# Tuning a minibinder against an Aha1-like domain

A tryptophan, the only one at the binding site, sits in a loop of the target, with a glutamate on a nearby strand. Further loop residues and helical surfaces bearing tyrosines and charged side chains complete the site. The target is an Activator of Hsp90 ATPase homologue 1/2-like C-terminal domain-containing protein from Candidatus Curtissbacteria, and the sequence used may be just one domain of it.

Target sequence: MKTIKQQVFINATPREVYEAYVDAKKHAVFTGANVKFEAKAGGKFDIWDGELIGENVKLVPGKKIVQKWRANDWPEGHYSDLKIELFGEGDGRRPGGRSGSEGTKLKLTQENVPDDKAEDIDSGWHEYYWEPMKEYFKKGATG

Starting design, a helical minibinder of 63 residues: QSLEERLAKLSLKQQQEIFEAAEARFRAMFGENFEEDPELYELFEIFLRAHQRRAVRLIERAQ

Co-folded model of the target and the binder:
């Protein structure tokens, strides 16, 4: 088993990043996937028609997302332990964020990833989530 | 290589199938008449680009 760790800057507030991840429609827009997402502890999620599935363990608005998470090609019944933490990252700490300059440091820790899947999952977070999310916040979400 | 250049390497049939799959998925989530709402259409364009990026990548990995 492997642990994936990432730190990524996203040009949006922690609350905006949190909501894009837990709101099914926003999640669908930036990923291009069908999304079912029950945003509560114990709620299920299903991304890309069953390709990524799991359960929310803990949701702290604007701060933390904890999930049991697997891809459909993993060994049956095997889940990773995913934690996403969001921290405000401002350029000069401007109140109100009028310019949209405030951002988020996103920290990902994903434990119990199958050894032969870890490299693809690691790169997939950047390719299918963080890069599209950055584009989403630059083009359509903030006008 | 841009997404547009990568898409262009696929057959026209593949490109159309990817577009139609994106369209069907978006309708299922956002409604049958999304093309008539300019705000929804802007979201569709973002959705479509993300959908295409994944579809092209999956095809490239299968080859």
């Amino acid at each position: 088993m492997k642990t994936i760790k990432q730190q990524v800057f996203i040009n949006a507030t922690p609350r905006e990043v949190y909501e894009a991840y837990v709101d099914a429609k926003k999640h669908a827009v930036f990923t291009g996937a069908n999304v079912k997402f029950e945003a509560k502890a114990g709620g299920k999620f299903d991304i890309w028609d069953g390709e990524l599935i799991g359960e929310n363990v803990k949701l702290v608005p604007g701060k933390k997302i904890v999930q049991k998470w697997r891809a459909n090609d993993w060994p049956e019944g095997h889940y990773s332990d995913l934690k996403i933490e969001l921290f405000g990252e401002g350029d000069g700490r401007r109140p109100g964020g009028r310019s949209g300059s405030e951002g988020t440091k996103l920290k990902l820790t994903q434990e119990n990833v199958p050894d032969d899947k870890a490299e693809d999952i690691d790169s997939g977070w950047h390719e299918y989530y963080w890069e599209p999310m950055k584009e989403y916040f630059k083009k359509g979400a903030t006008g | 290589q841009s997404l547009e250049e990568r898409l262009a390497k696929l057959s026209l049939k593949q490109q159309q199938e990817i577009f139609e799959a994106a369209e069907a998925r978006f309708r299922a989530m956002f409604g049958e008449n999304f093309e008539e709402d300019p705000e929804l259409y802007e979201l569709f364009e973002i959705f479509l680009r993300a959908h295409q990026r994944r579809a092209v990548r999956l095809i490239e990995r299968a080859q």

Every structure and binding effect described here was predicted by computation, and none was measured.

The binder met the target through its second and third helices. Each trial made one or more swaps in the best design so far and was compared with that design.

## Trial 1: Arg25Gln, Ile46Met and Phe47Tyr

Binder Arg25, on helix 2, hydrogen-bonded to target Asn34 and formed a salt bridge with target Asp49. On helix 3, Ile46 lay against target Val29 and Tyr136, while Phe47 covered target Ala28, Val29, Gly32 and Ala33.

Together, Arg25Gln, Ile46Met and Phe47Tyr were predicted to be affinity-neutral and were not kept. Gln25 only grazed the target, Met46 kept the isoleucine's partners, and Tyr47 added hydrogen bonds to the backbone of target Gly32 and Ala33. Losses and gains may have cancelled.

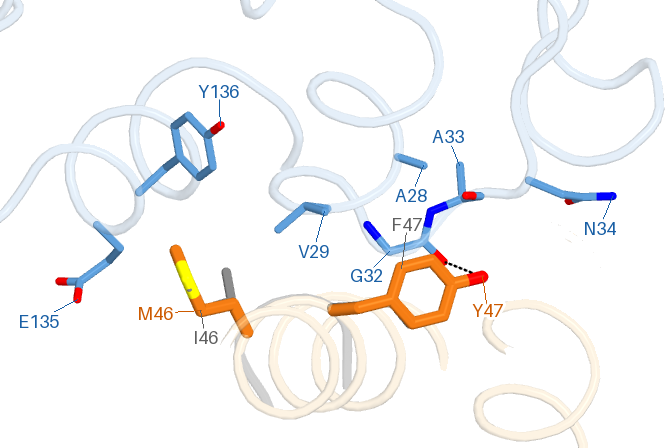
Phe47Tyr and Ile46Met near target Ala28, Val29, Gly32, Ala33 and Tyr136, with old side chains gray, new ones orange and target residues blue. The close-ups each come from a single predicted structure, whose polar contacts are dashed; the text follows the consensus of the predictions, so the two can differ.

## Trial 2: Ile46Trp

Binder Ile46 spanned a hydrophobic patch formed by target Val29 and Tyr136. Ile46Trp put a large, rigid ring system there.

The swap seemed to hurt predicted binding and was dropped. Trp46 rested against target Glu135 and Tyr136 but no longer reached Val29. The ring probably could not fit where isoleucine and the flexible methionine had.

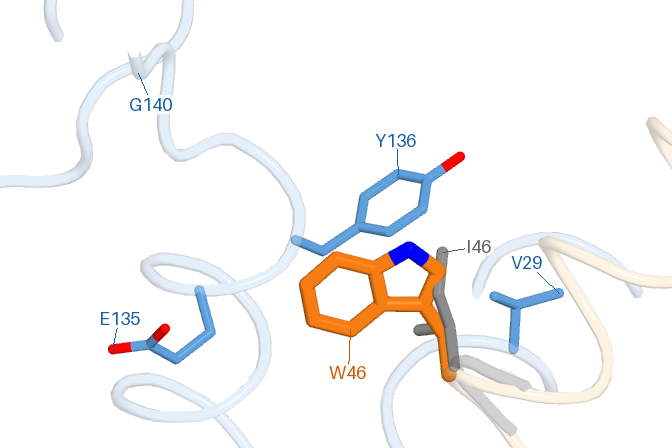
Ile46Trp with target Val29, Glu135 and Tyr136.

## Trial 3: Ile46Leu, Phe47Trp and Arg54Ser

Binder Ile46 and Phe47 both touched target Val29, Phe47 also through a backbone hydrogen bond. Further along helix 3, Arg54 lay against target Trp48 and Tyr128 and paired with target Glu51.

Introducing Ile46Leu, Phe47Trp and Arg54Ser produced a large loss in predicted binding, and the set was discarded. Leu46 and Trp47 both lost target Val29, while the short Ser54 made only glancing contacts and no salt bridge. Weakening two regions at once may explain the size of the loss, though no single swap could be blamed.

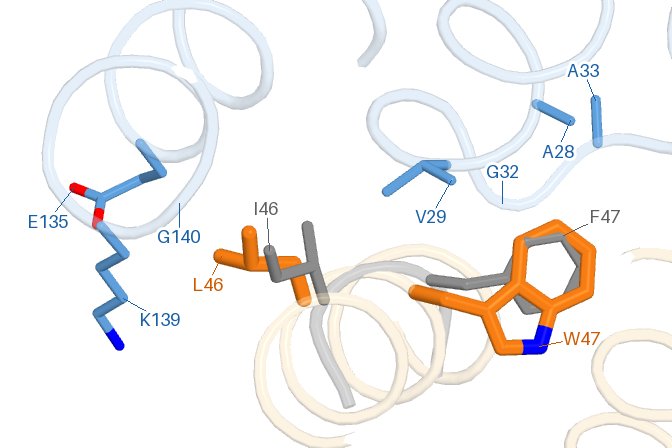
Phe47Trp and Ile46Leu with target Ala28, Val29, Gly32, Ala33 and Lys139.

## Trial 4: Phe47Ser

Binder Phe47 lay where a target helix runs into a loop, over Ala28, Val29, Gly32 and Ala33.

Carrying Phe47Ser, the binder was impaired in predicted binding, so phenylalanine stayed. Ser47 touched only target Val29, and the backbone hydrogen bond was gone. Alanine and glycine leave a shallow surface that a flat ring can cover, and serine was presumably too small to do so.

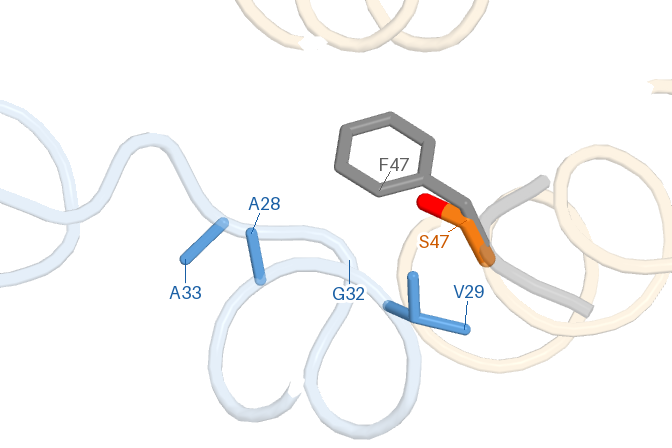
Phe47Ser with target Ala28, Val29, Gly32 and Ala33.

## Trial 5: Arg54His

Binder Arg54 ran alongside target Trp48 and Tyr128 and formed a salt bridge with target Glu51.

Arg54His was predicted to be affinity-enhancing, and this became the best design so far. His54 sat against target Trp48 and hydrogen-bonded to Glu51. Binder Arg53 took up contact with target Tyr128, and Met29 gained a backbone hydrogen bond to target Lys25 while losing some packing. A compact ring may satisfy both the tryptophan and the glutamate with less loss of flexibility than arginine.

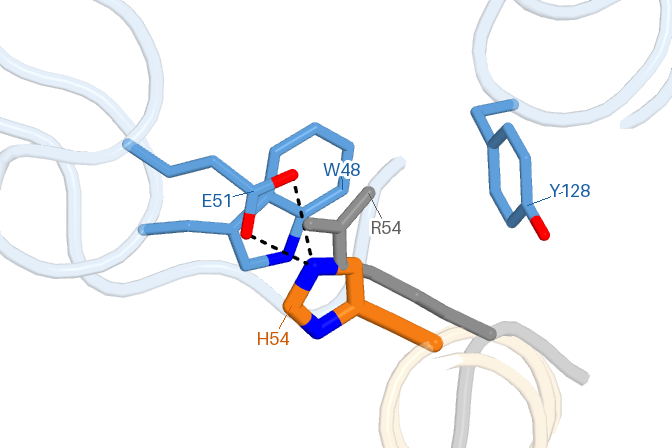
Arg54His with target Trp48, Glu51 and Tyr128.

## Trial 6: Leu43Ile

Binder Leu43, on helix 3, touched target Val29. Leu43Ile kept the size of the side chain but moved its branch closer to the backbone.

The change appeared to hurt predicted binding and was rejected. Ile43 still touched target Val29, so the contacts did not explain the loss. Isoleucine's lower preference for helices is one possibility.

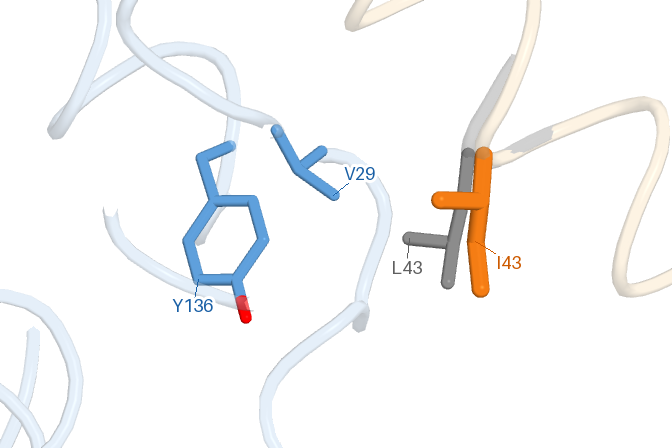
Leu43Ile with target Val29 and Tyr136.

## Trial 7: Glu45Tyr

Binder Glu45 sat at the rim of the interface, just brushing target Lys139.

Placed in the best design so far, Glu45Tyr produced a loss in computed binding and was set aside. Tyr45 found no lasting partner, and binder His54 lost its packing against target Glu51. Removing a negative charge near the lysine may have mattered, but such slight contact leaves the cause uncertain.

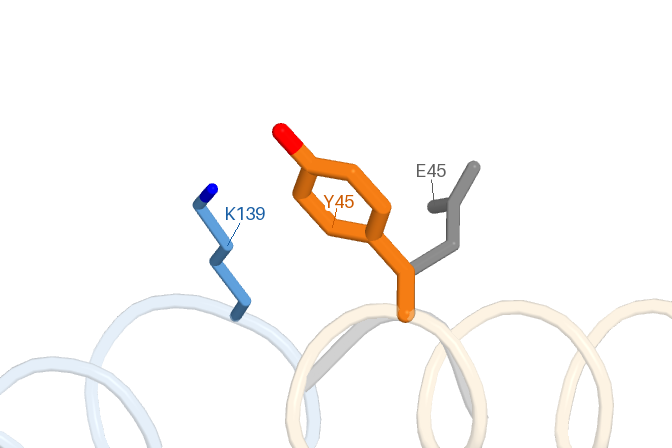
Glu45Tyr with target Lys139.

## Trial 8: Ala8Gly, His51Phe and His54Arg

Binder Ala8, on helix 1, had no persistent target contact. Binder His51 hydrogen-bonded to the backbone of target Gly32, and His54 engaged target Trp48 and Glu51.

With Ala8Gly, His51Phe and His54Arg, the binder was predicted to bind less well, and none was kept. Phe51 touched target Gly32 but could not hydrogen-bond to it. Arg54 regained its salt bridge, while binder Arg53 and Arg57 lost target Tyr128. The reversion at 54 was a plausible cause, as were the lost hydrogen bond and a helix-loosening glycine.

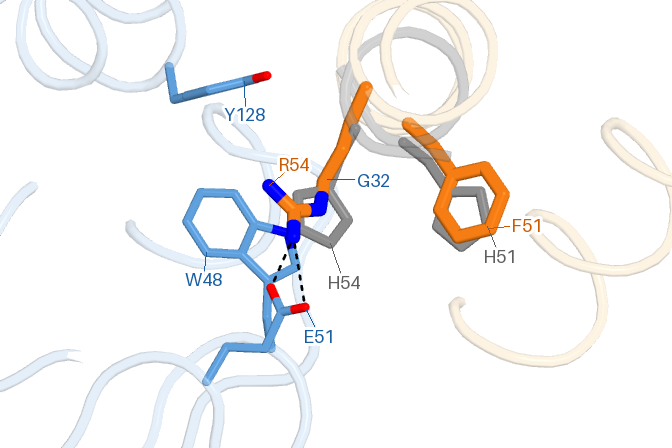
His54Arg and His51Phe with target Gly32, Trp48, Glu51 and Tyr128.

## Trial 9: Arg25Gln, Ala50Ser and Ala55Ser

Binder Arg25 hydrogen-bonded to target Asn34. On helix 3, Ala50 rested against target Thr31, and Ala55 had no regular partner.

The combination of Arg25Gln, Ala50Ser and Ala55Ser was predicted to enhance affinity and became the best design so far. Gln25 hydrogen-bonded to the backbone of target Ala33, and Ser50 to that of target Phe30, while Ser55 stayed clear of the target. Binder Phe47 recovered its backbone bond to target Val29. Neutral polar groups may suit this exposed backbone, but the credit belonged to the set as a whole.

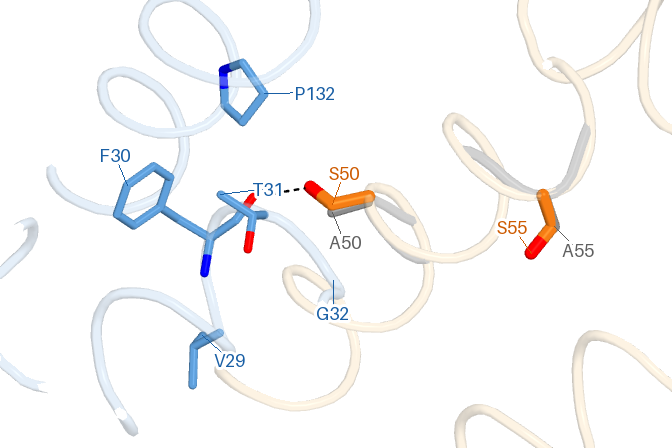
Ala50Ser and Ala55Ser with target Val29, Phe30, Thr31 and Gly32.

## Trial 10: Gln25Arg, Ser50Ala and His54Arg

Binder Gln25, Ser50 and His54 hydrogen-bonded to target Ala33, Phe30 and Glu51, respectively. Gln25Arg, Ser50Ala and His54Arg restored the starting residues.

These swaps seemed to hurt predicted binding greatly and were discarded. The binder shifted on the target and those hydrogen bonds disappeared, although Arg25 and Arg54 formed salt bridges with target Asp49 and Glu51. Binder Arg6 also lost a salt bridge to target Glu127. The new charge pairs apparently could not make up for the altered fit.

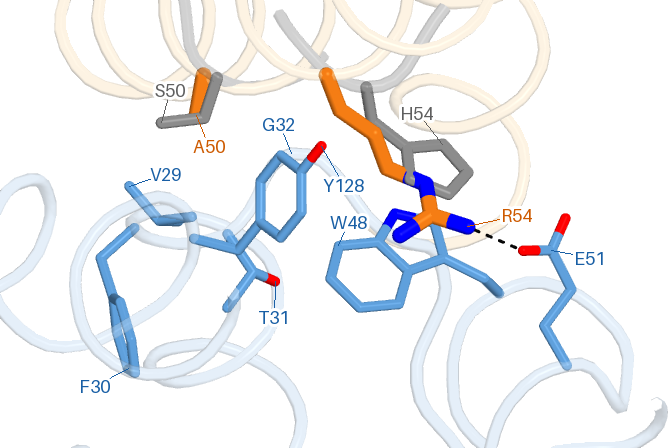
His54Arg and Ser50Ala with target Phe30, Thr31, Trp48, Glu51 and Tyr128.

## Trial 11: Gln25Ser, Phe30Trp and Arg61Lys

Binder Gln25 bonded to the backbone of target Ala33, and binder Phe30 leaned on target Lys25 and Val29. Arg61, near the end of helix 3, had no stable contact.

Introduced together, Gln25Ser, Phe30Trp and Arg61Lys lowered predicted binding and were not retained. Ser25 bonded to target Asn34 instead, Trp30 kept the phenylalanine's partners, and Lys61 paired with target Asp120. Serine's shorter reach or tryptophan's bulk could have been responsible.

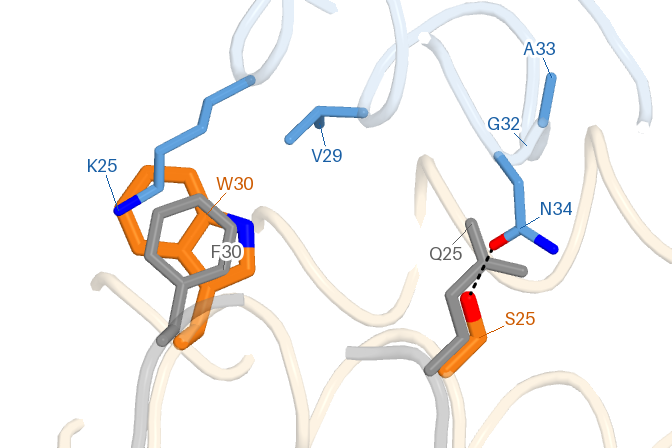
Phe30Trp and Gln25Ser with target Lys25, Val29, Ala33 and Asn34.

## Trial 12: Glu42Leu

Binder Glu42, early in helix 3, made only marginal contact with target Lys139.

Carrying Glu42Leu, the binder was essentially unchanged in predicted binding, so glutamate stayed. Leu42 settled against target Lys139. This modest packing may simply have replaced a weak attraction between charges.

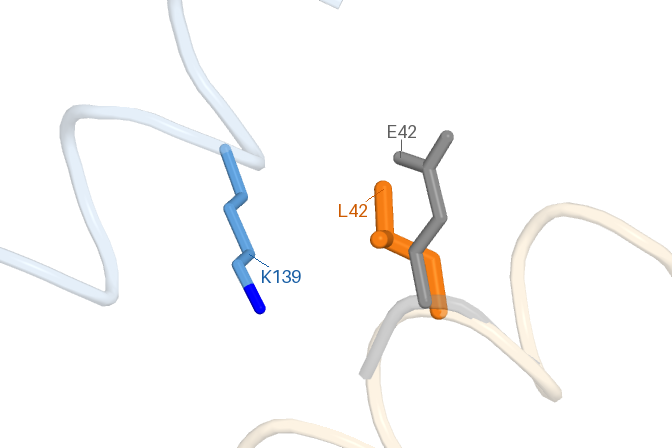
Glu42Leu with target Lys139.

## Trial 13: Arg49Ile

Binder Arg49 reached from helix 3 to form a salt bridge with target Glu135.

Arg49Ile was computed to be affinity-neutral and was not adopted. Ile49 made no sustained contact with the target. The lost bridge probably contributed little, as is common where water competes for surface charges.

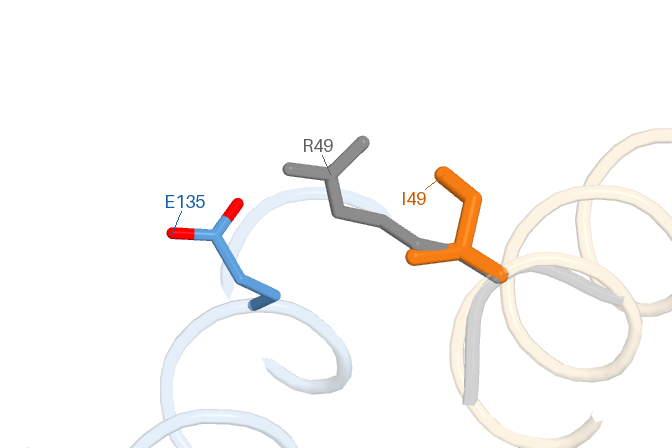
Arg49Ile with target Glu135.

## Trial 14: Arg57Trp

Binder Arg57, late in helix 3, lay against the ring of target Tyr128.

Arg57Trp seemed to do nothing to predicted binding, and arginine remained. Trp57 touched the same tyrosine. Both side chains end in a flat group, which may have served equally well here.

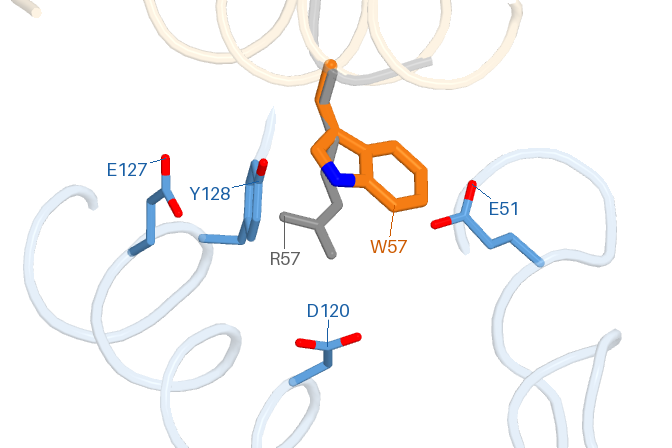
Arg57Trp with target Glu127 and Tyr128.

## Trial 15: Glu39Thr

Binder Glu39, near the start of helix 3, had no consistent contact with the target.

Introducing Glu39Thr produced no net change in predicted binding, and it was not carried forward. Thr39 made no lasting contact either, suggesting that this position lay outside the working interface.

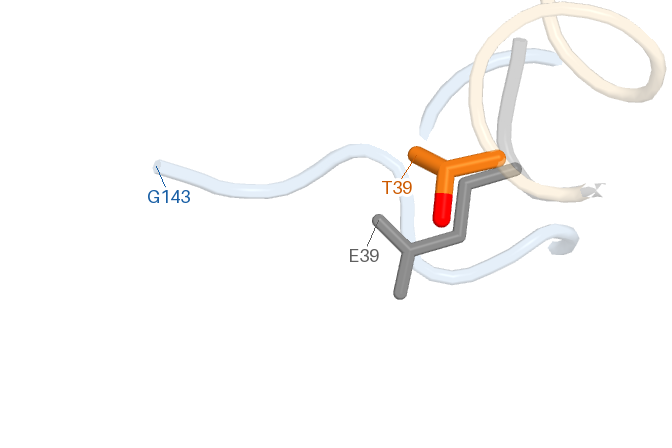
Glu39Thr with target Gly143.

## Trial 16: Ser50Ala

Binder Ser50 touched target Thr31 and hydrogen-bonded to the backbone of target Phe30.

With Ser50Ala alone, the binder was about unchanged in predicted binding, so serine stayed. Ala50 still touched target Thr31, but the hydroxyl's bond was lost, as was the backbone bond from binder Phe47 to target Val29. The gain in trial 9 therefore probably owed more to Gln25, Ser55 or both.

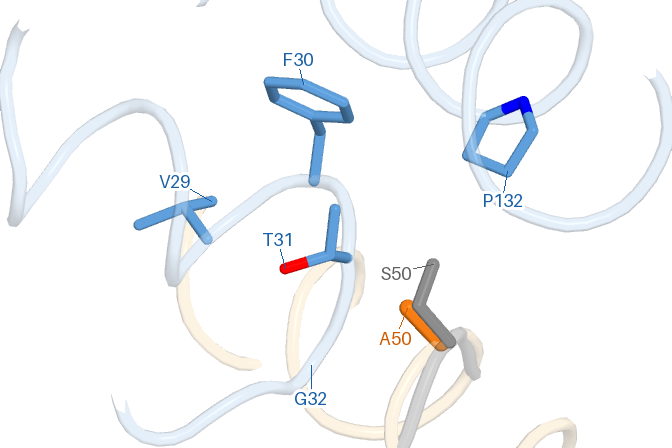
Ser50Ala with target Val29, Phe30 and Thr31.

## The best design overall

The best design came from trial 9 and carried Arg25Gln, Ala50Ser, Arg54His and Ala55Ser. It was predicted to bind better than the starting design, with a confidently modelled interface.

Final sequence: QSLEERLAKLSLKQQQEIFEAAEAQFRAMFGENFEEDPELYELFEIFLRSHQRHSVRLIERAQ

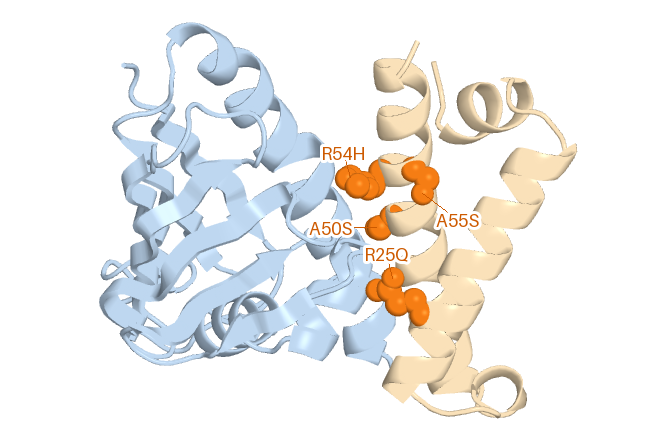
The final complex, with the target pale blue, the binder pale orange and side chains that differ from the start as orange spheres.

## What this target wants from a binder

The predictions favored a hydrophobic cluster around target Val29, built from binder Phe30, Leu43, Ile46 and Phe47. Position 43 preferred leucine to isoleucine, 46 suited a nonpolar chain reaching both target Val29 and Tyr136, and 47 suited a phenylalanine-sized ring.

At the target's Trp48 and Glu51, they favored histidine at binder position 54, the only swap that improved predicted binding by itself. Binder Gln25 and His51 bonded to the target's loop backbone, though neither was tested alone. Position 50 accepted serine or alanine, and positions 39, 42, 49 and 57 each tolerated the substitution tried.

The predictions argued against tryptophan at 46, serine at 47, tyrosine at 45 and a return to arginine at 54. Overall, they favored close fit and neutral hydrogen bonding over added bulk or extra salt bridges.